# Side-chain swaps in a minibinder against a DUF5085 protein

The site on this DUF5085 domain-containing protein from the Terrabacteria group poses a mixed chemical problem. Aromatic and aliphatic side chains lie among charges of both signs, so a binder must cover nonpolar surface while accommodating the polar groups around it.

Target sequence: MKYVVAQGVTNENIFEARNVIKKRKTFHVSQMRNELDAFMTAIYEAGGHPAGPIVYSLNNVPYEGNMDIEFFLPLEEEFLEVKGMKFSSYFEINNIIMVTLNHDYEELTKEAYARLLWTLEKNNREQQTPFYHILQTEGTGQVTVLLGYAY

Starting 94-residue minibinder: KNYEFENEELIEIMEEIENDEDEEMSDEEYEELLEKAAEKFHEEVDELFEKVENGEEDVDEAIEKIAYLQLVFAAFVQGLFIRRYIVRLRRARQ

In silico complex, binder last:
């Protein structure tokens, strides 16, 4: 028994995206929608066109409700300059595990976090990245929670 | 130590503050749920500290339980945002 995954957990060698515009900011959880809307609006006003889903990472434990969030959006453009944002031609996370959910988001996000961390512990792996959330809005709405690990 | 969803007390507390998934949530309802979640989280942490002071809980075990509570709280906050975001998109598409 070499590698054990919790129910619903899958692994991949890599998560990657090209032409990614990013913004990292700390704000209170009640502002999450406003900050996401501002991120998207500034990109559209600068002439950007999404080429993939919105991704965000949670980079802290929000004990007092303040979240250190980084937003990511793949673009069709090979470069875009937006005030307060960074552009990377390539983005990747190696050695990932993930859980995909499409309903009961409050409950299943809690389970996804726990199942991912359980999987790391059972395989003696260390989390190397924050939790990422891929917001796939086509159809009924699908969210993938993922993280990268080290051997 | 394994992270488990078998701690029924903590799960039940978070379930008490969950809202109906099919309903669009107002900004006021969202903020109320966030406040309730934070209040429950702080209550649980305070209870653990009291148990440690009274000798009813081992310090190292209390630290592990607090880390779990933080994880549950963080995940709930993300799930609540995700629910609001997805429900809003579904209603816009009708």
């Amino acid at each position: 028994m070499k590698y054990v995954v919790a129910q619903g957990v899958t692994n991949e060698n890599i998560f990657e995206a090209r032409n990614v515009i990013k913004k990292r900011k700390t704000f209170h959880v009640s502002q999450m929608r406003n900050e996401l809307d501002a991120f998207m609006t500034a990109i559209y006003e600068a002439g950007g066109h999404p080429a993939g889903p919105i991704v965000y990472s949670l980079n802290n434990v929000p004990y007092e409700g303040n979240m250190d969030i980084e937003f990511f959006l793949p673009l069709e453009e090979e470069f875009l300059e937006v005030k307060g944002m960074k552009f990377s031609s390539y983005f990747e996370i190696n050695n990932i595990i993930m859980v995909t959910l499409n309903h009961d988001y409050e409950e299943l996000t809690k389970e996804a976090y726990a199942r991912l961390l359980w999987t790391l512990e059972k395989n003696n792996r260390e989390q190397q990245t924050p939790f990422y959330h891929i917001l796939q809005t086509e159809g009924t709405g699908q969210v993938t929670v993922l993280l990268g690990y080290a051997y | 130590k394994n992270y488990e969803f078998e701690n029924e007390e903590l799960i039940e507390i978070m379930e008490e503050i969950e809202n109906d998934e099919d309903e669009e949530m107002s900004d006021e309802e969202y903020e109320e749920l966030l406040e309730k979640a934070a209040e429950k989280f702080h209550e649980e942490v305070d209870e653990l500290f009291e148990k440690v002071e009274n000798g009813e809980e081992d310090v190292d075990e209390a630290i592990e339980k607090i880390a779990y509570l933080q994880l549950v709280f963080a995940a709930f906050v993300q799930g609540l945002f995700i629910r609001r975001y997805i429900v809003r998109l579904r209603r816009a598409r009708q």

All structures and outcomes here are computed, with predicted complexes judged at their interface, and none is measured. Each variant is compared with the template, the best design up to that point. Every swap is in the binder, whose third helix supplies most of the starting contacts.

## Y85F

Y85, in helix 3, rests against target L36, L135 and T137. With phenylalanine there, computed binding is essentially unchanged. F85 keeps the same partners, suggesting that the hydroxyl adds little. The template retains tyrosine.

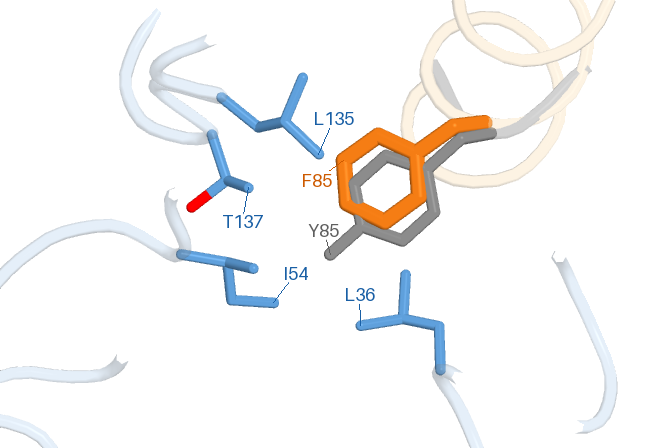
Y85F beside target L36, I54, L135 and T137, with the old side chain gray, the new one orange and target residues blue. In every panel, a dashed line is a polar contact in that particular model; the text goes by what most predictions agree on, which may be fewer bonds.

## Q78M

Q78, in helix 3, lies against target Y56 and L58 and hydrogen-bonds to Y56. The methionine variant is predicted to bind more weakly and is dropped. Its placement is too uncertain for new contacts to be assigned. Methionine is similar in length but lacks the amide, so the lost hydrogen bond is a plausible cause.

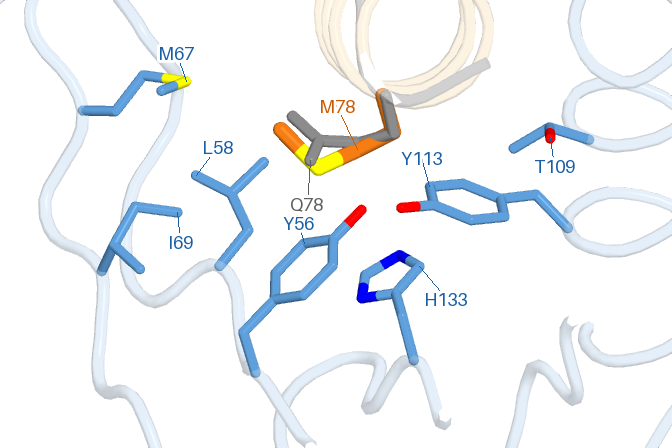
Q78M among target residues including Y56, L58, Y113 and H133.

## V72E

V72, in helix 3, only grazes target K110. Glutamate comes out ahead in the prediction, and this variant becomes the template. E72 lies along K110 and forms a salt bridge with it. The longer side chain may help simply by reaching the lysine, although contacts also shift elsewhere, including a new salt bridge from binder R88 to target D37.

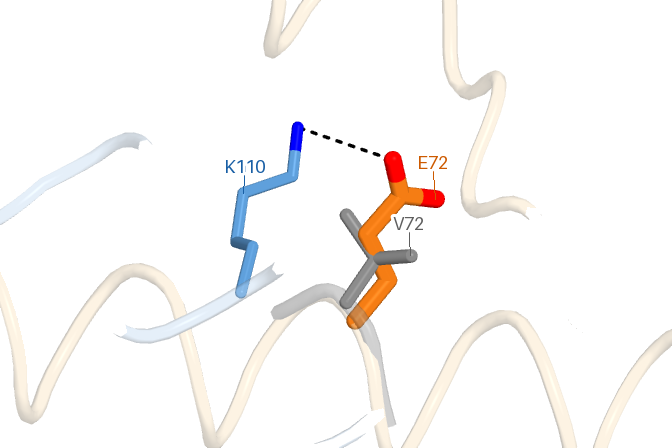
V72E next to target K110.

## L89A

L89, late in helix 3, contacts target T137. Shortening it to alanine is expected to help, and the swap is carried forward. A89 still touches T137, while binder Q70 gains contact with target Y63 and the binder's N-terminus loses contact with target L117 and E121. A smaller side chain may let the helix settle differently.

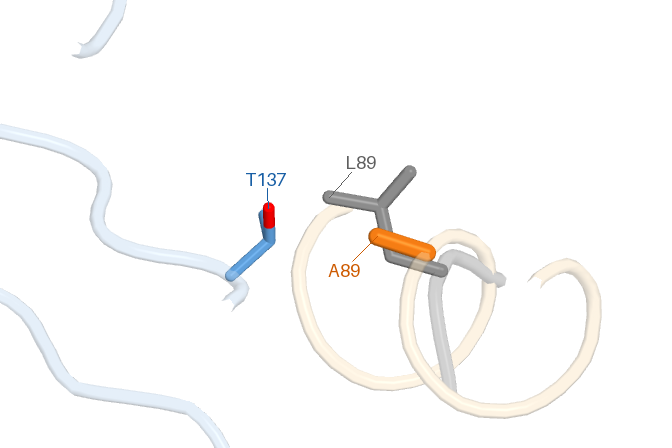
L89A next to target T137.

## E23G

E23 sits in the loop before helix 2 and has no persistent contact with the target. With glycine, computed binding goes up sharply, and the swap joins the template.

G23 makes no lasting contact either, so the effect appears indirect. In helix 2, binder D27 now touches target R33 and binder E31 forms a salt bridge with it, while binder F41 and Q70 lose contact with target Y63. Glycine permits backbone angles that other residues resist, which may let helix 2 reposition. The contacts alone do not explain the size of the gain.

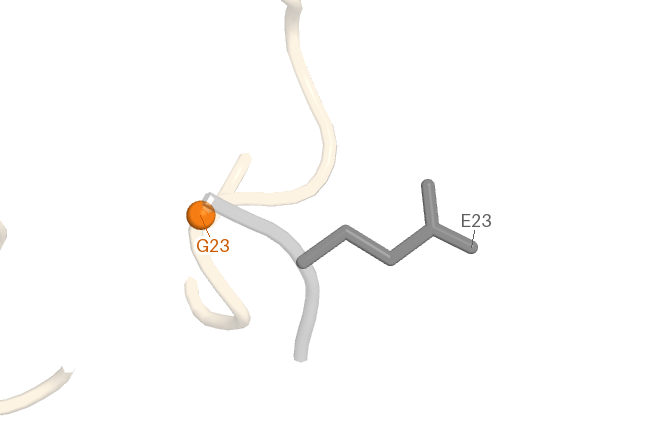
E23G, with the old binder laid onto the new pose and no target residue near enough to draw.

## H42F

H42, in helix 2, leans on target Y63. Phenylalanine comes out level in the prediction and is not adopted. F42 extends the contact to target E64 and G65, but binder Q70 loses its hydrogen bond to the target P62 backbone, and binder L71 leaves target Y113. These changes may offset each other.

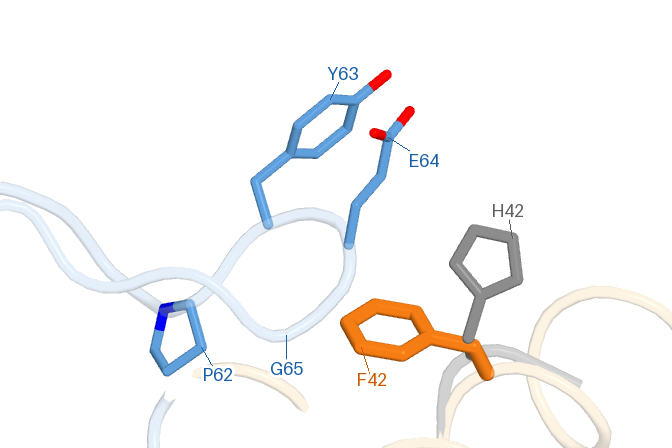
H42F beside target P62, Y63, E64 and G65.

## Y85F on the updated template

Y85 still contacts target L36, L135 and T137 when the phenylalanine swap is repeated. The calculation again has no clear preference, and tyrosine stays. F85 preserves those contacts, so the hydroxyl seems dispensable in this setting too.

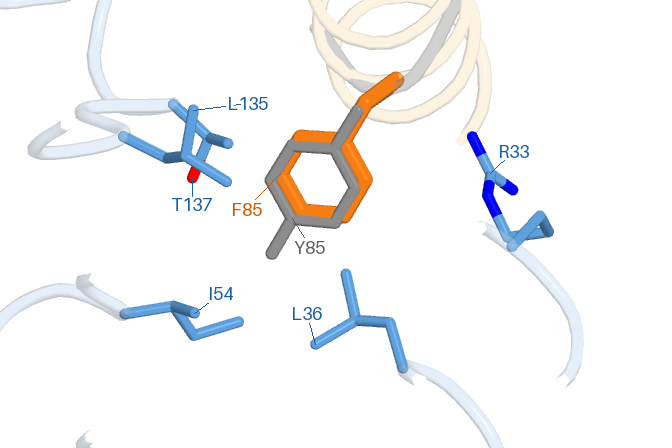
Y85F with target R33, L36, I54, L135 and T137.

## F41Y

F41, in helix 2, only brushes target P62 and Y63. Tyrosine is expected neither to help nor to hurt, and the template is unchanged. Y41 sits against both residues and hydrogen-bonds to the P62 backbone, while binder Q70 loses its own bond to that backbone. One hydrogen bond apparently replaces another.

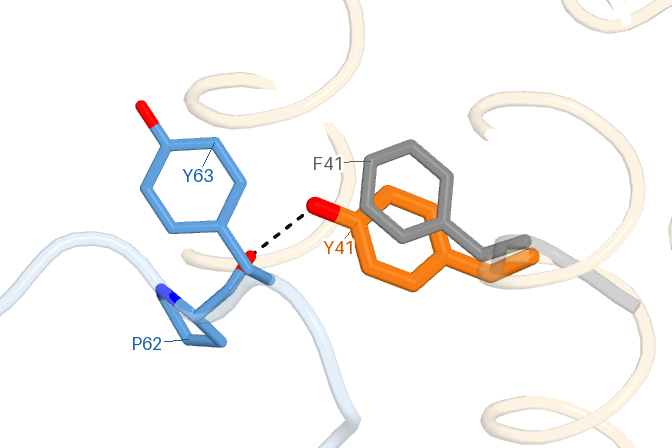
F41Y beside target P62 and Y63.

## Y85S

Serine removes the ring with which Y85 covers target L36, L135 and T137. The variant is predicted to bind about as tightly as the template and is not kept.

S85 hydrogen-bonds to target R33, which loses its salt bridges to binder D27 and E31. Meanwhile binder I86 picks up target L135 and T137. This neighbor may compensate for the missing ring, making position 85 more tolerant than its contacts suggest.

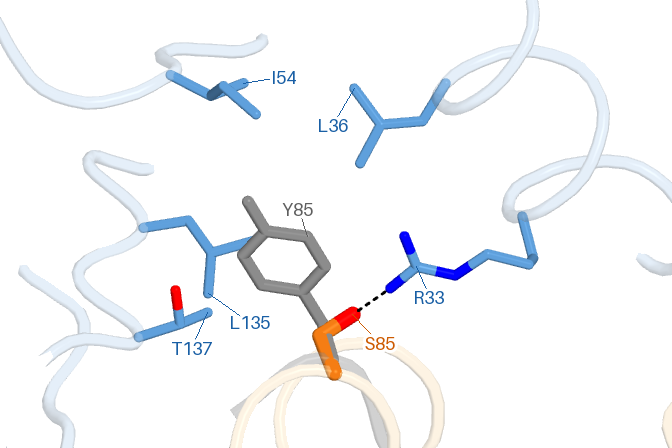
Y85S with target R33, L36, I54, L135 and T137.

## F49M

F49, in helix 2, touches target Y63. Methionine leaves computed binding about where it was, so phenylalanine remains. M49 has no consistent target contact, implying that this particular contact with Y63 contributes little.

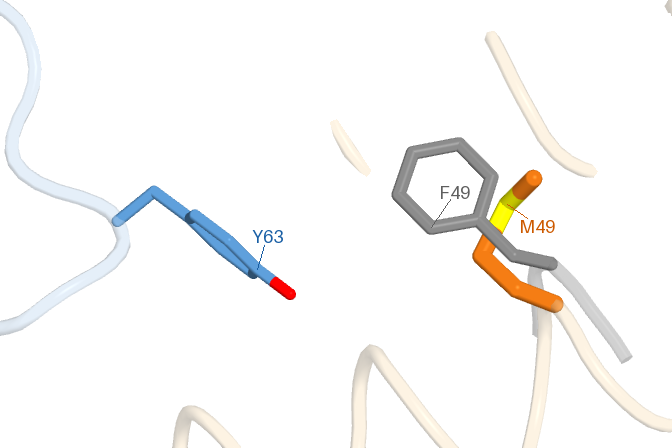
F49M near target Y63.

## R88W

R88, in helix 3, lies close to target R33, another positive charge. The swap to tryptophan is strongly disfavored by the calculation and is discarded.

W88 rests on R33 and removes the like-charge pairing, but binder D27 and E31 lose their salt bridges to R33. Y85S loses those bridges without penalty, so their loss is an insufficient explanation. The bulky ring may suit this charged patch poorly, though the contacts leave the cause open.

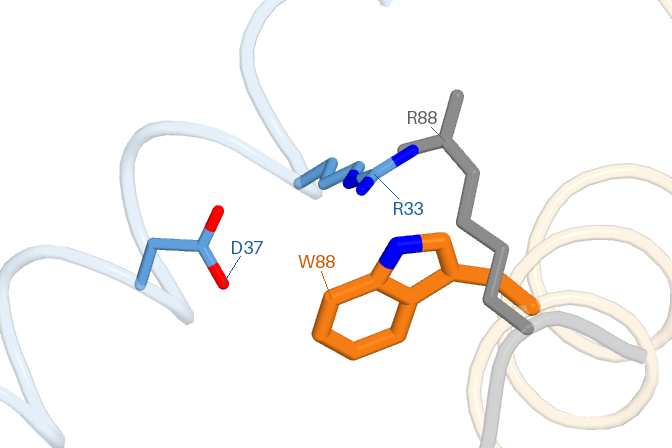
R88W near target R33 and D37.

## A75S

A75, in helix 3, nestles against target T109, K110 and Y113. Serine makes little difference to predicted binding and is not retained. S75 keeps the same partners, probably because it is small enough to fit without disturbing the helix.

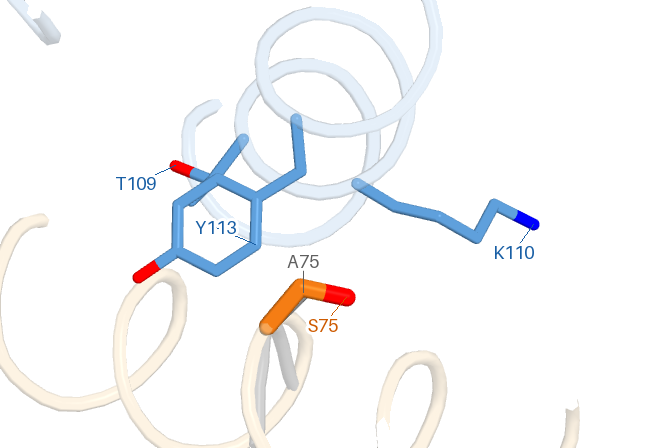
A75S against target T109, K110 and Y113.

## A75P

The same alanine, facing target T109, K110 and Y113, is swapped for proline. Computed binding goes down steeply, and alanine stays. P75 touches the same residues, but binder L71 loses target Y113 and binder I86 loses target Q142. Proline lacks the backbone NH needed for helical hydrogen bonding, so it likely distorts the main binding helix.

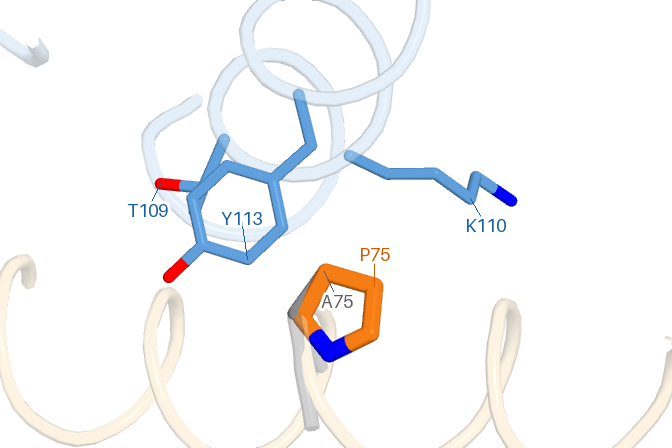
A75P against target T109, K110 and Y113.

## E72R

E72 lies along target K110 and forms a salt bridge with it. Reversing the charge with arginine comes out about even in the prediction, and glutamate is kept. R72 still contacts K110 despite their like charges, suggesting that side-chain contact matters more here than charge pairing.

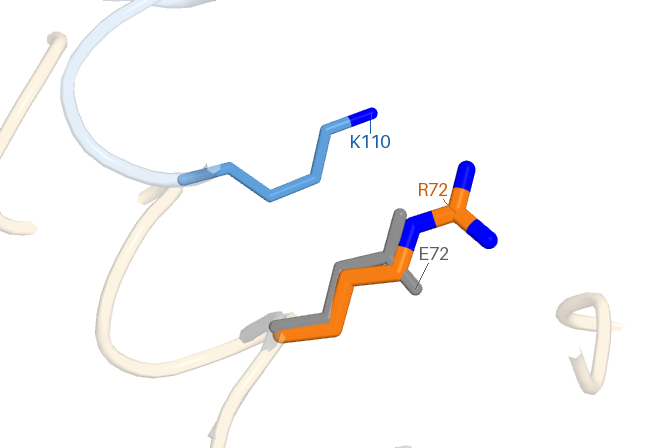
E72R next to target K110.

## E72L

Leucine replaces E72, removing the charge that pairs with target K110. Predicted binding holds roughly steady, and the template stands. L72 also rests on K110. Glutamate, arginine and leucine all reach farther than valine, so the inferred benefit is contact with the lysine, probably along its nonpolar stem.

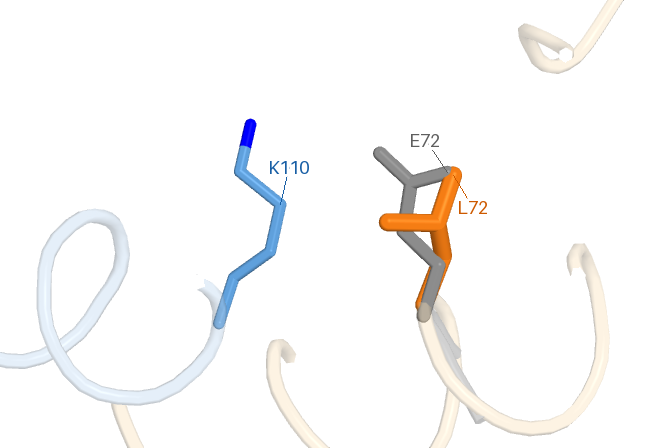
E72L next to target K110.

## The resulting design

The best design carries V72E, L89A and E23G. It is predicted to bind much more tightly than the starting minibinder, and its interface is modelled with confidence.

Final sequence: KNYEFENEELIEIMEEIENDEDGEMSDEEYEELLEKAAEKFHEEVDELFEKVENGEEDVDEAIEKIAYLQLEFAAFVQGLFIRRYIVRARRARQ

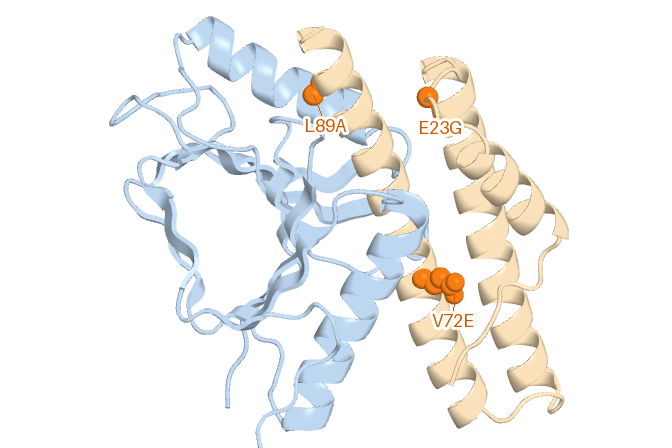
The final complex, with the target pale blue, the binder pale orange and side chains that differ from the start as orange spheres.

## What the predictions favor against this target

The predictions favor an unbroken helix 3 as the core of the interface. Position 75 suits a small residue, alanine or serine, against target T109, K110 and Y113. Position 78 favors glutamine, which hydrogen-bonds to target Y56, over methionine. Position 72 appears to need enough length to reach target K110, whatever its charge, and position 89 favors alanine over leucine beside target T137.

Other modelled contacts along this helix are untested by swaps. Binder F81 covers target M32, L36 and Y56, binder I82 and I86 meet target Y105, and binder R83 pairs with target E106. Binder R90 and R93 hydrogen-bond to the backbone of the target loop spanning T137 to T140.

Glycine is strongly favored over glutamate at loop position 23, even without touching the target. Position 85 accepts tyrosine, phenylalanine or serine, and the swaps at 41, 42 and 49 around target Y63 bring no predicted gain. The clearest things to avoid are proline at 75 and tryptophan at 88, where arginine fares far better in the calculation despite the nearby positive charge of target R33.